User: What is the target, and where does the antibody sit?

Model: It is Cmr5, a bacterial protein of the type III-B CRISPR system. The antibody Fv covers a lysine- and glutamine-rich helical surface and neighbouring loops. All structures and outcomes here are computed, not measured.

User: Here are the sequences, numbered sequentially along each chain.

Target: MDAPTFENLDLACARVGKTIAERPSKELENLITSALTVLEEQGIYALFLFLKTRGGSGEGEKVTKKIYKFLQQTPQQAPLLPDNADVFTSLQRMAKDLDKLLLARDLVRQTLVYARYHARVPQNSEVRT

Starting antibody: VH: QVQLVQSGAELKKPGSSVKVSCKASGYTLTYSWINWVKQAPGQGLEWIGRINYNIGNTHYNQDFKDKATLTVDKSTNTAYMELSSLRSEDTAVYYCARDSVLDGEDWGQGTLVTVSS VL: DIQMTQSPSTLSASVGDRVTITCKASENIGSDLSWYQQKPGKAPKLLIYGANDLQTGVPSRFSGSGSGTDFTLTISSLQPDDFATYYCGQDYTQTITFGQGTKVEVK

Structure prediction before any mutation:
């Protein structure tokens, strides 16, 4: 399936990552770093559980919302979580297809890597004078 | 610069149907949910349903599943809502709204549908 | 369905006033709460998403707070352009629901 155009999933991950870290902070950077470790060690279902219970100011819930919407709309010809169920129900249905599960993990990992770079905040811009 | 443009006002008789269009100007509607919202005269906002523009999956408010049908036409970059078996209580302004993880949220200008004998 | 209850239904205020509108959800919706402004004859305009995130192009006098079930929209210094009806909306579940609206009128 190579026509008409290449869908640039890396660029999509970068754009979503930027929106996740639209209001950068050290707290957000730390949350994303921990989320990446959970994803790598325990998988995508565990990641969503981790995010649901973390971020004392609701940051985990916001990250969850962005990632779920991304997977609902991407890839453009075959979105990975196309139903409008709760995220855990959608993940359980997707988990029946190994290729989709692996792609979802790769997309989420890359998105969180980009989000982490954007979440880094210059601590004190006044020091530069 | 980016706008959702809806079709014009409709005056309809009870029992007929109407099809409202929602077209993006200057970009494609990929990577989007398209939501439809009803606002009856003097009333608040009521969600009708949404459609995944890319694959056409739909999700309806239960109150509208026998009233509204959502479709897309990728060749014309347009989403549609059809209301069937029109009654006087279907008189309202109907909005489309795009929800894209990449491009955010946009609303159409609304389409007044008036159902009158 | 999750019910959203706004208060007050109508609010009279003068330019320069601090205006506060509240929205209560019937269940915990986390931070999945948006605020909309609607002027007569116009489509709703998104002001705040994620309970407290300001939409691009929206003046900084608008702010949102809250999580769980209790949410607040604040206008720090009301301007003439802010006379409008305000709605909250939740997208926590499969169905989106809106509050009944709060009309902000010139005193």
């Amino acid at each position: 399936m190579d026509a008409p155009t290449f869908e640039n999933l890396d660029l999509a991950c970068a754009r979503v990552g930027k929106t996740i870290a639209e209001r950068p902070s050290k707290e957000l950077e730390n949350l994303i770093t921990s989320a990446l470790t959970v994803l790598e060690e325990q998988g995508i279902y565990a990641l969503f559980l981790f995010l649901k219970t973390r971020g004392g100011s609701g940051e985990g819930e916001k990250v969850t919302k962005k990632i779920y919407k991304f997977l609902q709309q991407t890839p453009q010809q075959a979105p990975l979580l196309p139903d409008n169920a709760d995220v855990f129900t959608s993940l359980q249905r997707m988990a029946k297809d190994l290729d989709k599960l692996l792609l979802a993990r790769d997309l989420v990992r890359q998105t969180l890597v980009y989000a982490r770079y954007h979440a880094r905040v210059p601590q004190n811009s006044e020091v530069r004078t | 610069q980016v706008q959702l443009v809806q079709s014009g006002a409709e005056l309809k008789k009870p029992g007929s149907s109407v099809k409202v269009s929602c077209k993006a100007s200057g970009y494609t509607l990929t990577y989007s949910w398209i939501n439809w919202v009803k606002q009856a005269p003097g009333q608040g906002l009521e969600w009708i349903g949404r459609i995944n523009y890319n694959i056409g999956n739909t999700h309806y408010n239960q109150d509208f599943k026998d009233k509204a049908t959502l479709t897309v036409d990728k060749s014309t970059n347009t989403a549609y809502m059809e209301l069937s078996s029109l009654r006087s209580e279907d008189t309202a302004v109907y909005y489309c709204a795009r929800d894209s993880v990449l491009d955010g949220e946009d609303w159409g200008q609304g389409t007044l549908v008036t159902v009158s004998s | 369905d999750i019910q959203m209850t706004q208060s007050p239904s109508t609010l009279s205020a003068s330019v320069g006033d601090r205006v506060t509108i509240t929205c209560k959800a019937s269940e915990n919706i986390g931070s999945d709460l948006s605020w909309y402004q609607q002027k007569p004859g116009k489509a709703p305009k998104l002001l705040i998403y994620g309970a407290n995130d300001l939409q691009t192009g929206v003046p900084s006098r608008f702010s949102g707070s809250g999580s769980g079930t209790d949410f607040t929209l604040t206008i720090s210094s009301l301007q003439p352009d802010d006379f409008a009806t305000y709605y909250c909306g939740q997208d926590y579940t499969q169905t989106i629901t809106f509050g009944q609206g709060t009309k902000v009128e010139v005193k």

Heavy-chain D103 forms a salt bridge with target R15, while light-chain L54 makes no steady contact. Would you expect heavy-chain D103S with light-chain L54M to destabilise the complex?

Model: Yes, it is likely greatly destabilised, with no reliable pose. Serine cannot replace the charge pairing, a plausible cause, though the mutations are not separated. The start remains the incumbent, our best design so far.

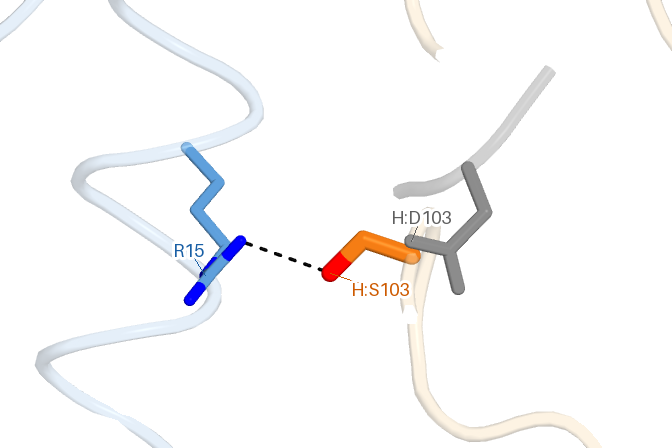
Heavy-chain D103S beside target R15, with old side chains gray, new ones orange and target residues blue. In every panel, a dashed line is a polar contact in that particular model; the text follows the consensus of the predictions, so the two can differ.

User: Heavy-chain W33 packs and hydrogen-bonds with target Q72, whose backbone bonds to heavy-chain N52. Up, down, or flat: binding after W33D and N52L?

Model: Down, as predicted, so both are dropped. The aspartate pairs with target K69 and the leucine touches P82, apparently too little to repay losing the grip on Q72.

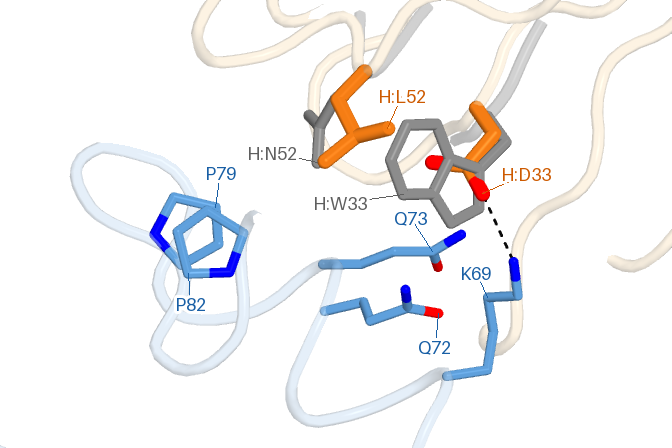
Heavy-chain W33D and N52L near target K69, Q72 and P82.

User: Light-chain D32 rests against target K65; light-chain T95 has no stable partner. For the D32S and T95S variant, which way does binding move?

Model: Upward: predicted binding improves, and this becomes the incumbent. The new light-chain S32 still touches target K65, and light-chain Q94 gains a hydrogen bond to target Q72. Either mutation could be responsible.

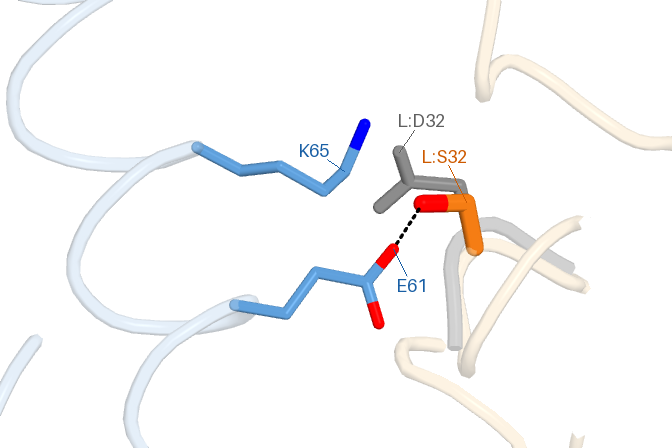
Light-chain D32S near target E61 and K65.

User: Light-chain S32 touches target K65, and light-chain N52 hydrogen-bonds to target K62. Any binding penalty from S32Y with N52W?

Model: Yes, a predicted penalty, so neither stays. The tyrosine bonds to target E61's backbone, and the tryptophan lies against S57, G58 and K62. Lost hydrogen bonds to target K62 and Q72 may outweigh that packing.

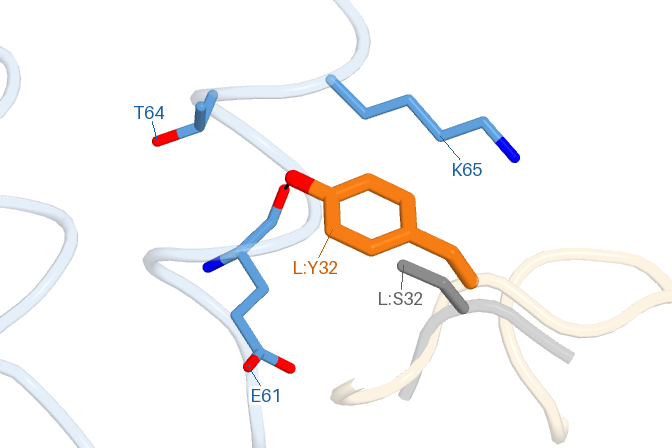
Light-chain S32Y near target E61, T64 and K65.

User: Would you expect light-chain S32L alone, at that same K65 contact, to destabilise the complex?

Model: No, the complex is likely stabilised, giving a new incumbent. Leucine reaches both target K62 and K65. Lysine has a long hydrocarbon stem beneath its charge, which probably suits a nonpolar neighbour.

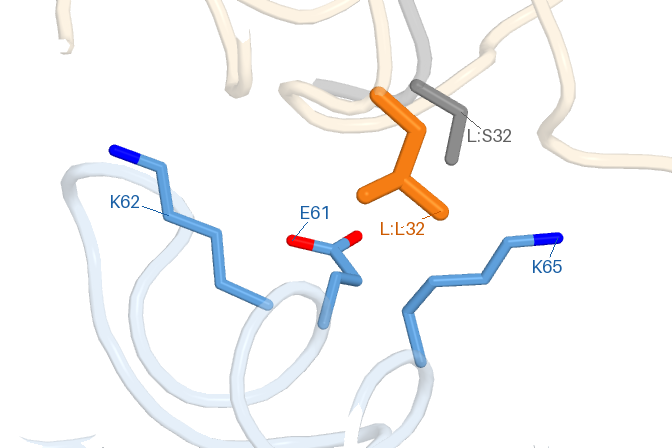
Light-chain S32L near target E61, K62 and K65.

User: Heavy-chain D99 pairs with target K69 and bonds through its backbone to Q73. Light-chain D91 packs and makes a backbone bond with target K65. Up, down, or flat after heavy-chain D99T and light-chain D91N?

Model: Sharply down in the prediction, with no dependable pose, so the incumbent stands. Removing two negative charges beside lysines may cost attraction, but their shares are unknown.

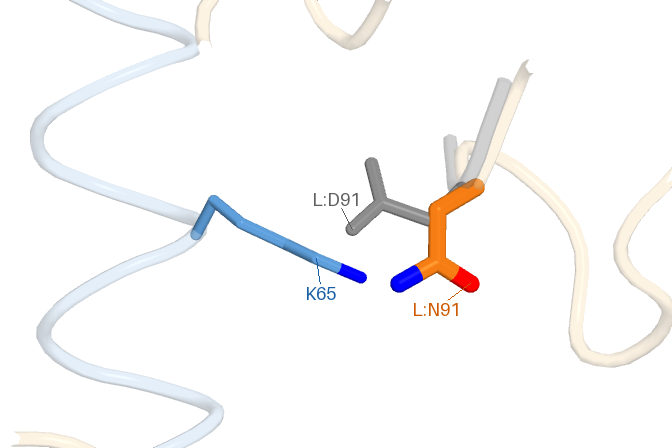
Light-chain D91N near target K65, overlaid on the earlier design's pose.

User: Heavy-chain T58's backbone bonds to target N84. Which direction does binding take with heavy-chain T58I and D99N, the latter at the K69 salt bridge?

Model: Steeply downward, by prediction; the pose is again uncertain and the variant is discarded. Asparagine keeps aspartate's shape without its charge, suggesting the salt bridge matters, although T58I may contribute.

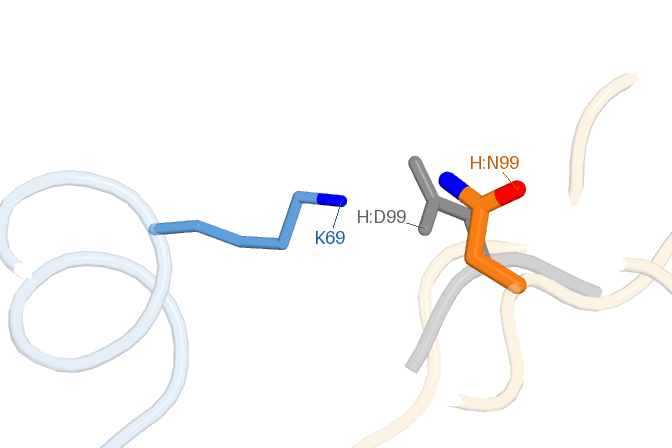
Heavy-chain D99N near target K69, overlaid on the earlier design's pose.

User: Heavy-chain Y31 hydrogen-bonds to target E7 and lies against E7, Q73, T74 and Q76. Heavy-chain L102 contacts target A12 and R15. Any penalty from Y31F with L102T?

Model: Yes, a large predicted one, so neither is kept. Phenylalanine, lacking the hydroxyl, retains only target Q73 and Q76. Threonine touches R15 and V16 but loses A12 and the backbone bond to R15. Both losses could matter.

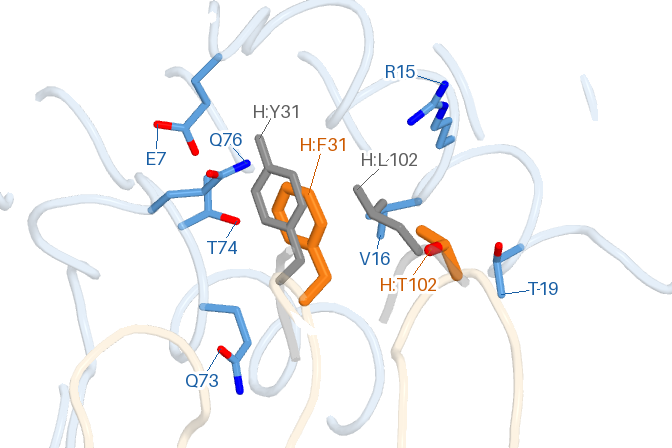
Heavy-chain Y31F and L102T near target E7, R15, V16, Q73 and Q76.

User: Light-chain L32 lies against target K62 and K65. Would you expect L32D to destabilise the complex?

Model: Yes, it is likely destabilised, and leucine stays. Aspartate touches only K65 and forms no salt bridge. Covering the lysine stems seems more useful here than offering an opposite charge.

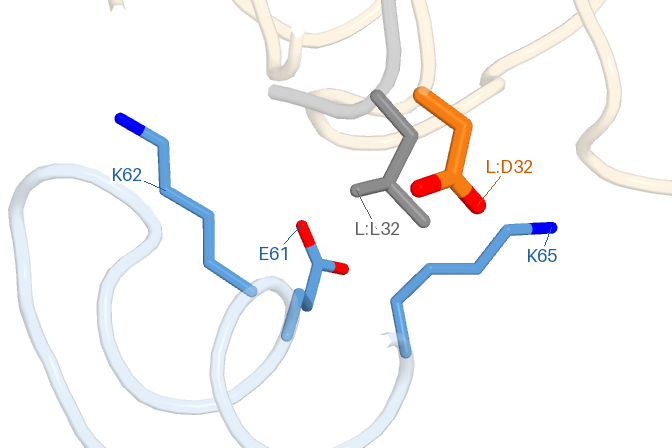
Light-chain L32D near target E61, K62 and K65.

User: Heavy-chain N54 touches target Q76, and light-chain G50's backbone bonds to target K62. Up, down, or flat after heavy-chain N54R and light-chain G50S?

Model: Far down, as modelled, so both are rejected. Arginine adds a bond to Q76's backbone and serine packs against K62, while light-chain L32 loses K62. Crowding is possible, but the contacts do not readily explain so large a drop.

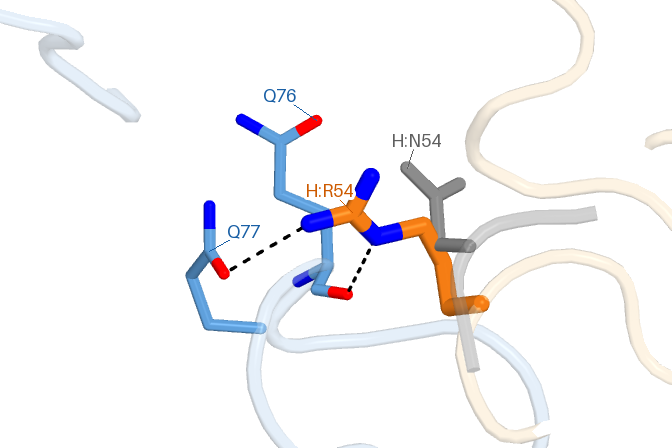
Heavy-chain N54R near target Q76 and Q77.

User: For heavy-chain Y31L alone, replacing the tyrosine that spans target E7, Q73, T74 and Q76, which way does binding go?

Model: Downward: predicted binding deteriorates greatly, and tyrosine stays. Leucine touches only Q73, and heavy-chain L102 loosens its hold on target A12 and R15. The position appears to need reach and a hydrogen-bond donor.

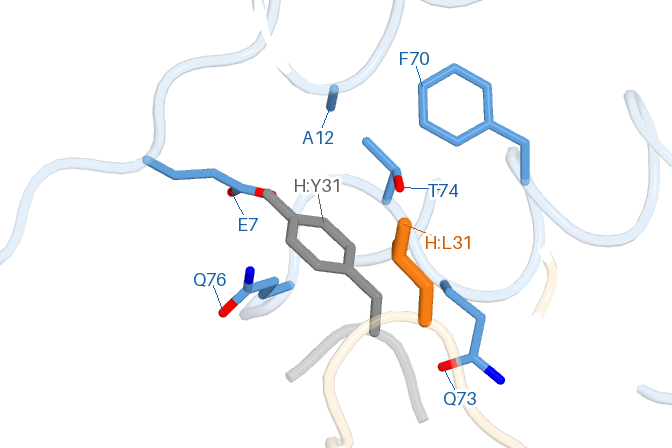
Heavy-chain Y31L near target E7, Q73, T74 and Q76.

User: Heavy-chain T30 touches target Q76. Heavy-chain V101 nestles among target V16, K69, F70 and Q73. Any penalty from T30S with V101A?

Model: None predicted, and no real bonus, so the incumbent is unchanged. Serine keeps Q76; alanine keeps K69, F70 and a backbone bond to Q73. Heavy-chain L102 now reaches target F70, perhaps offsetting the smaller side chain.

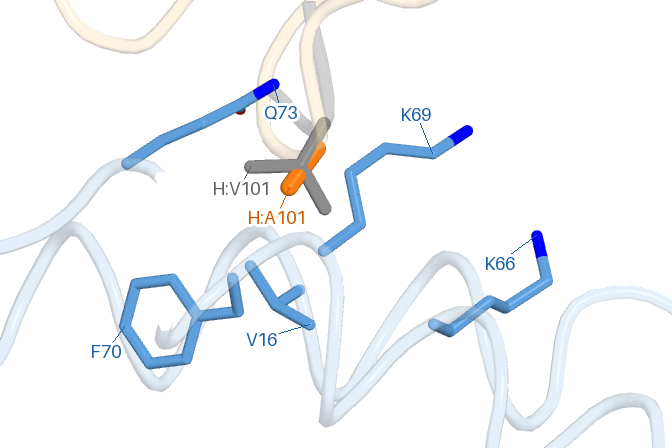
Heavy-chain V101A near target V16, K69, F70 and Q73.

User: Heavy-chain D99 pairs with target K69, and heavy-chain L102 sits against target A12 and R15. Would you expect D99N with L102W to destabilise the complex?

Model: Yes, likely severely; no trustworthy pose emerges, and both are dropped. Tryptophan may be too bulky, but the missing charge is shared with the other heavy-chain D99 variants, which fare similarly.

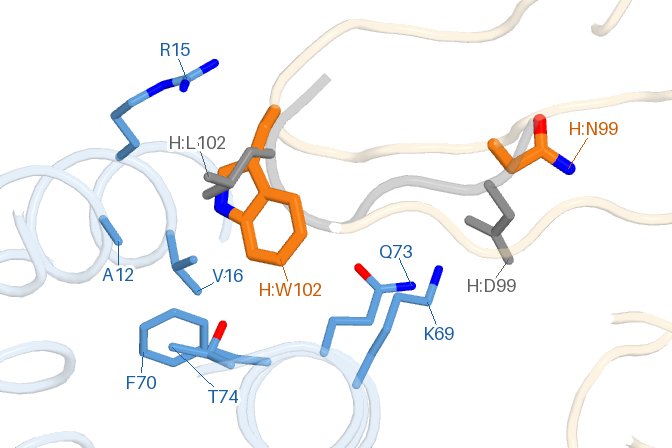
Heavy-chain L102W and D99N near target A12, R15 and K69, overlaid on the earlier design's pose.

User: Heavy-chain S32 and S100 only graze target Q73. Up, down, or flat after S32R and S100Y?

Model: Down by a wide predicted margin, so the serines remain. Neither larger residue gains much contact, and heavy-chain Y31 loses target E7. The bulk may disturb the neighbouring loops.

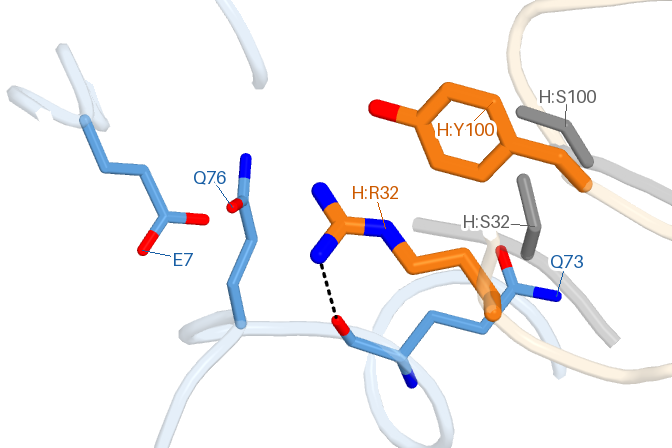
Heavy-chain S100Y and S32R near target E7, Q73 and Q76.

User: Heavy-chain Y31 holds target E7, Q73, T74 and Q76, while light-chain S31 skims target S57, G58, E61 and K62. Which direction for heavy-chain Y31D with light-chain S31Y?

Model: Downward in the prediction, and neither carries forward. The new tyrosine bonds to target G56 and E61 and packs against S57 and G58. The aspartate, short and charged like target E7, merely brushes Q73, probably cancelling any gain.

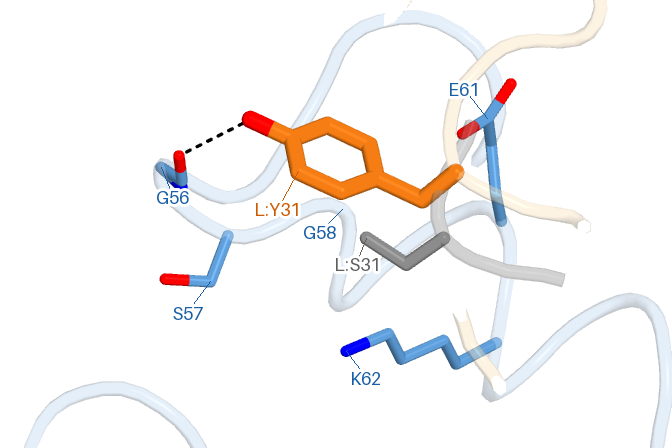
Light-chain S31Y near target G56, S57, G58 and E61.

User: Heavy-chain W33 now rests on target K69, Q72 and Q73, and light-chain G30 hardly reaches target E61. Any penalty from heavy-chain W33F with light-chain G30Y?

Model: None; it is a predicted bonus, and this becomes the incumbent. Phenylalanine keeps Q72, while tyrosine packs against target K52 and E61. Extending the interface plausibly helps, though neither mutation is tested alone.

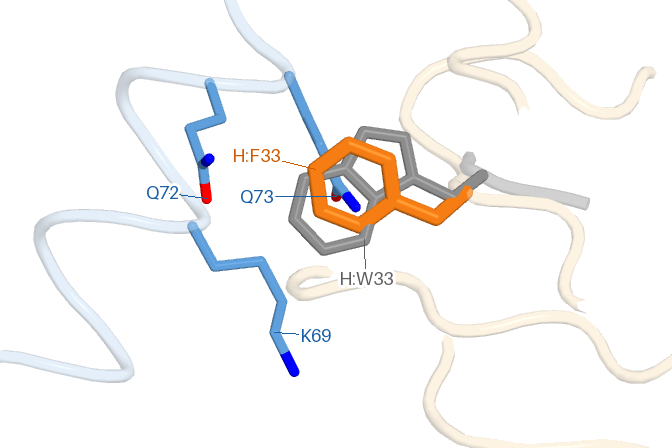
Heavy-chain W33F near target K69, Q72 and Q73.

User: Heavy-chain Y31 still bonds to target E7. Light-chain Q94 bonds to target Q72 and touches N84. Would you expect heavy-chain Y31R with light-chain Q94E to destabilise the complex?

Model: No, stability likely stays about the same, and the incumbent holds. Arginine forms a salt bridge with target E7 but approaches positively charged R15. Glutamate keeps its predecessor's contacts and pairs with target K65. Gains and costs may balance.

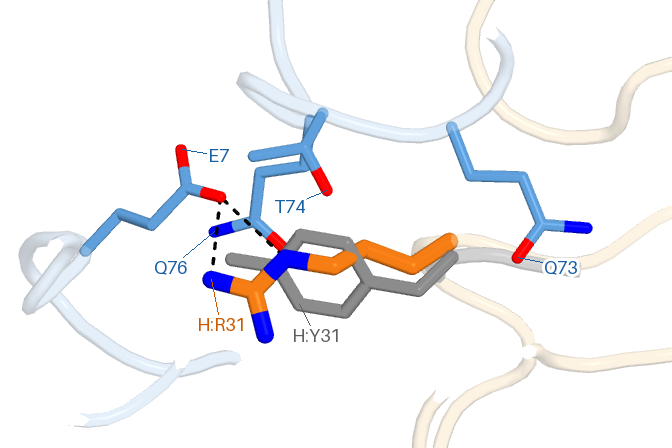
Heavy-chain Y31R near target E7, Q73, T74 and Q76.

User: Which design is best overall?

Model: The one carrying heavy-chain W33F and light-chain G30Y, D32L and T95S. It is predicted to bind far better than the start, with a confidently modelled interface.

Final antibody: VH: QVQLVQSGAELKKPGSSVKVSCKASGYTLTYSFINWVKQAPGQGLEWIGRINYNIGNTHYNQDFKDKATLTVDKSTNTAYMELSSLRSEDTAVYYCARDSVLDGEDWGQGTLVTVSS VL: DIQMTQSPSTLSASVGDRVTITCKASENIYSLLSWYQQKPGKAPKLLIYGANDLQTGVPSRFSGSGSGTDFTLTISSLQPDDFATYYCGQDYTQSITFGQGTKVEVK

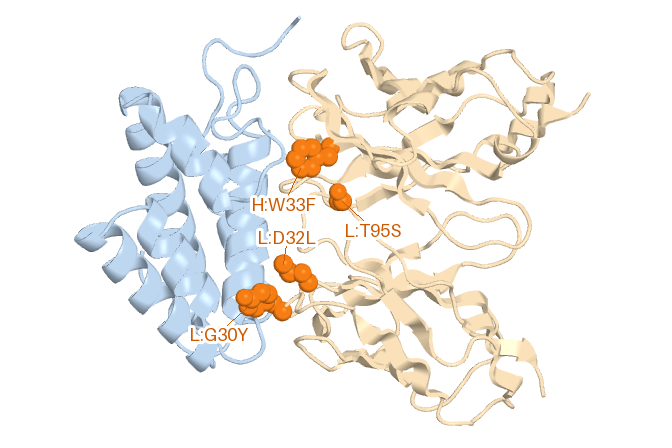
The final complex, with the target pale blue, the binder pale orange and side chains differing from the start as orange spheres.

User: What does this target want from a binder?

Model: The predictions favor a long hydrogen-bond donor at heavy-chain 31 for target E7: tyrosine, or possibly arginine. They favor aspartates at heavy-chain 99 and 103, facing target K69 and R15, although those were only changed alongside other mutations. The best design also has an aromatic at heavy-chain 33 against target Q72, and modest nonpolar residues at heavy-chain 101 and 102 near target F70 and A12.

On the light chain, they favor leucine at 32 across target K62 and K65, and probably tyrosine at 30 against target K52 and E61.

They argue against shortening heavy-chain 31 and, less directly, against neutralising the interface aspartates, enlarging heavy-chain S32 and S100 together, or trading established hydrogen bonds for bulk.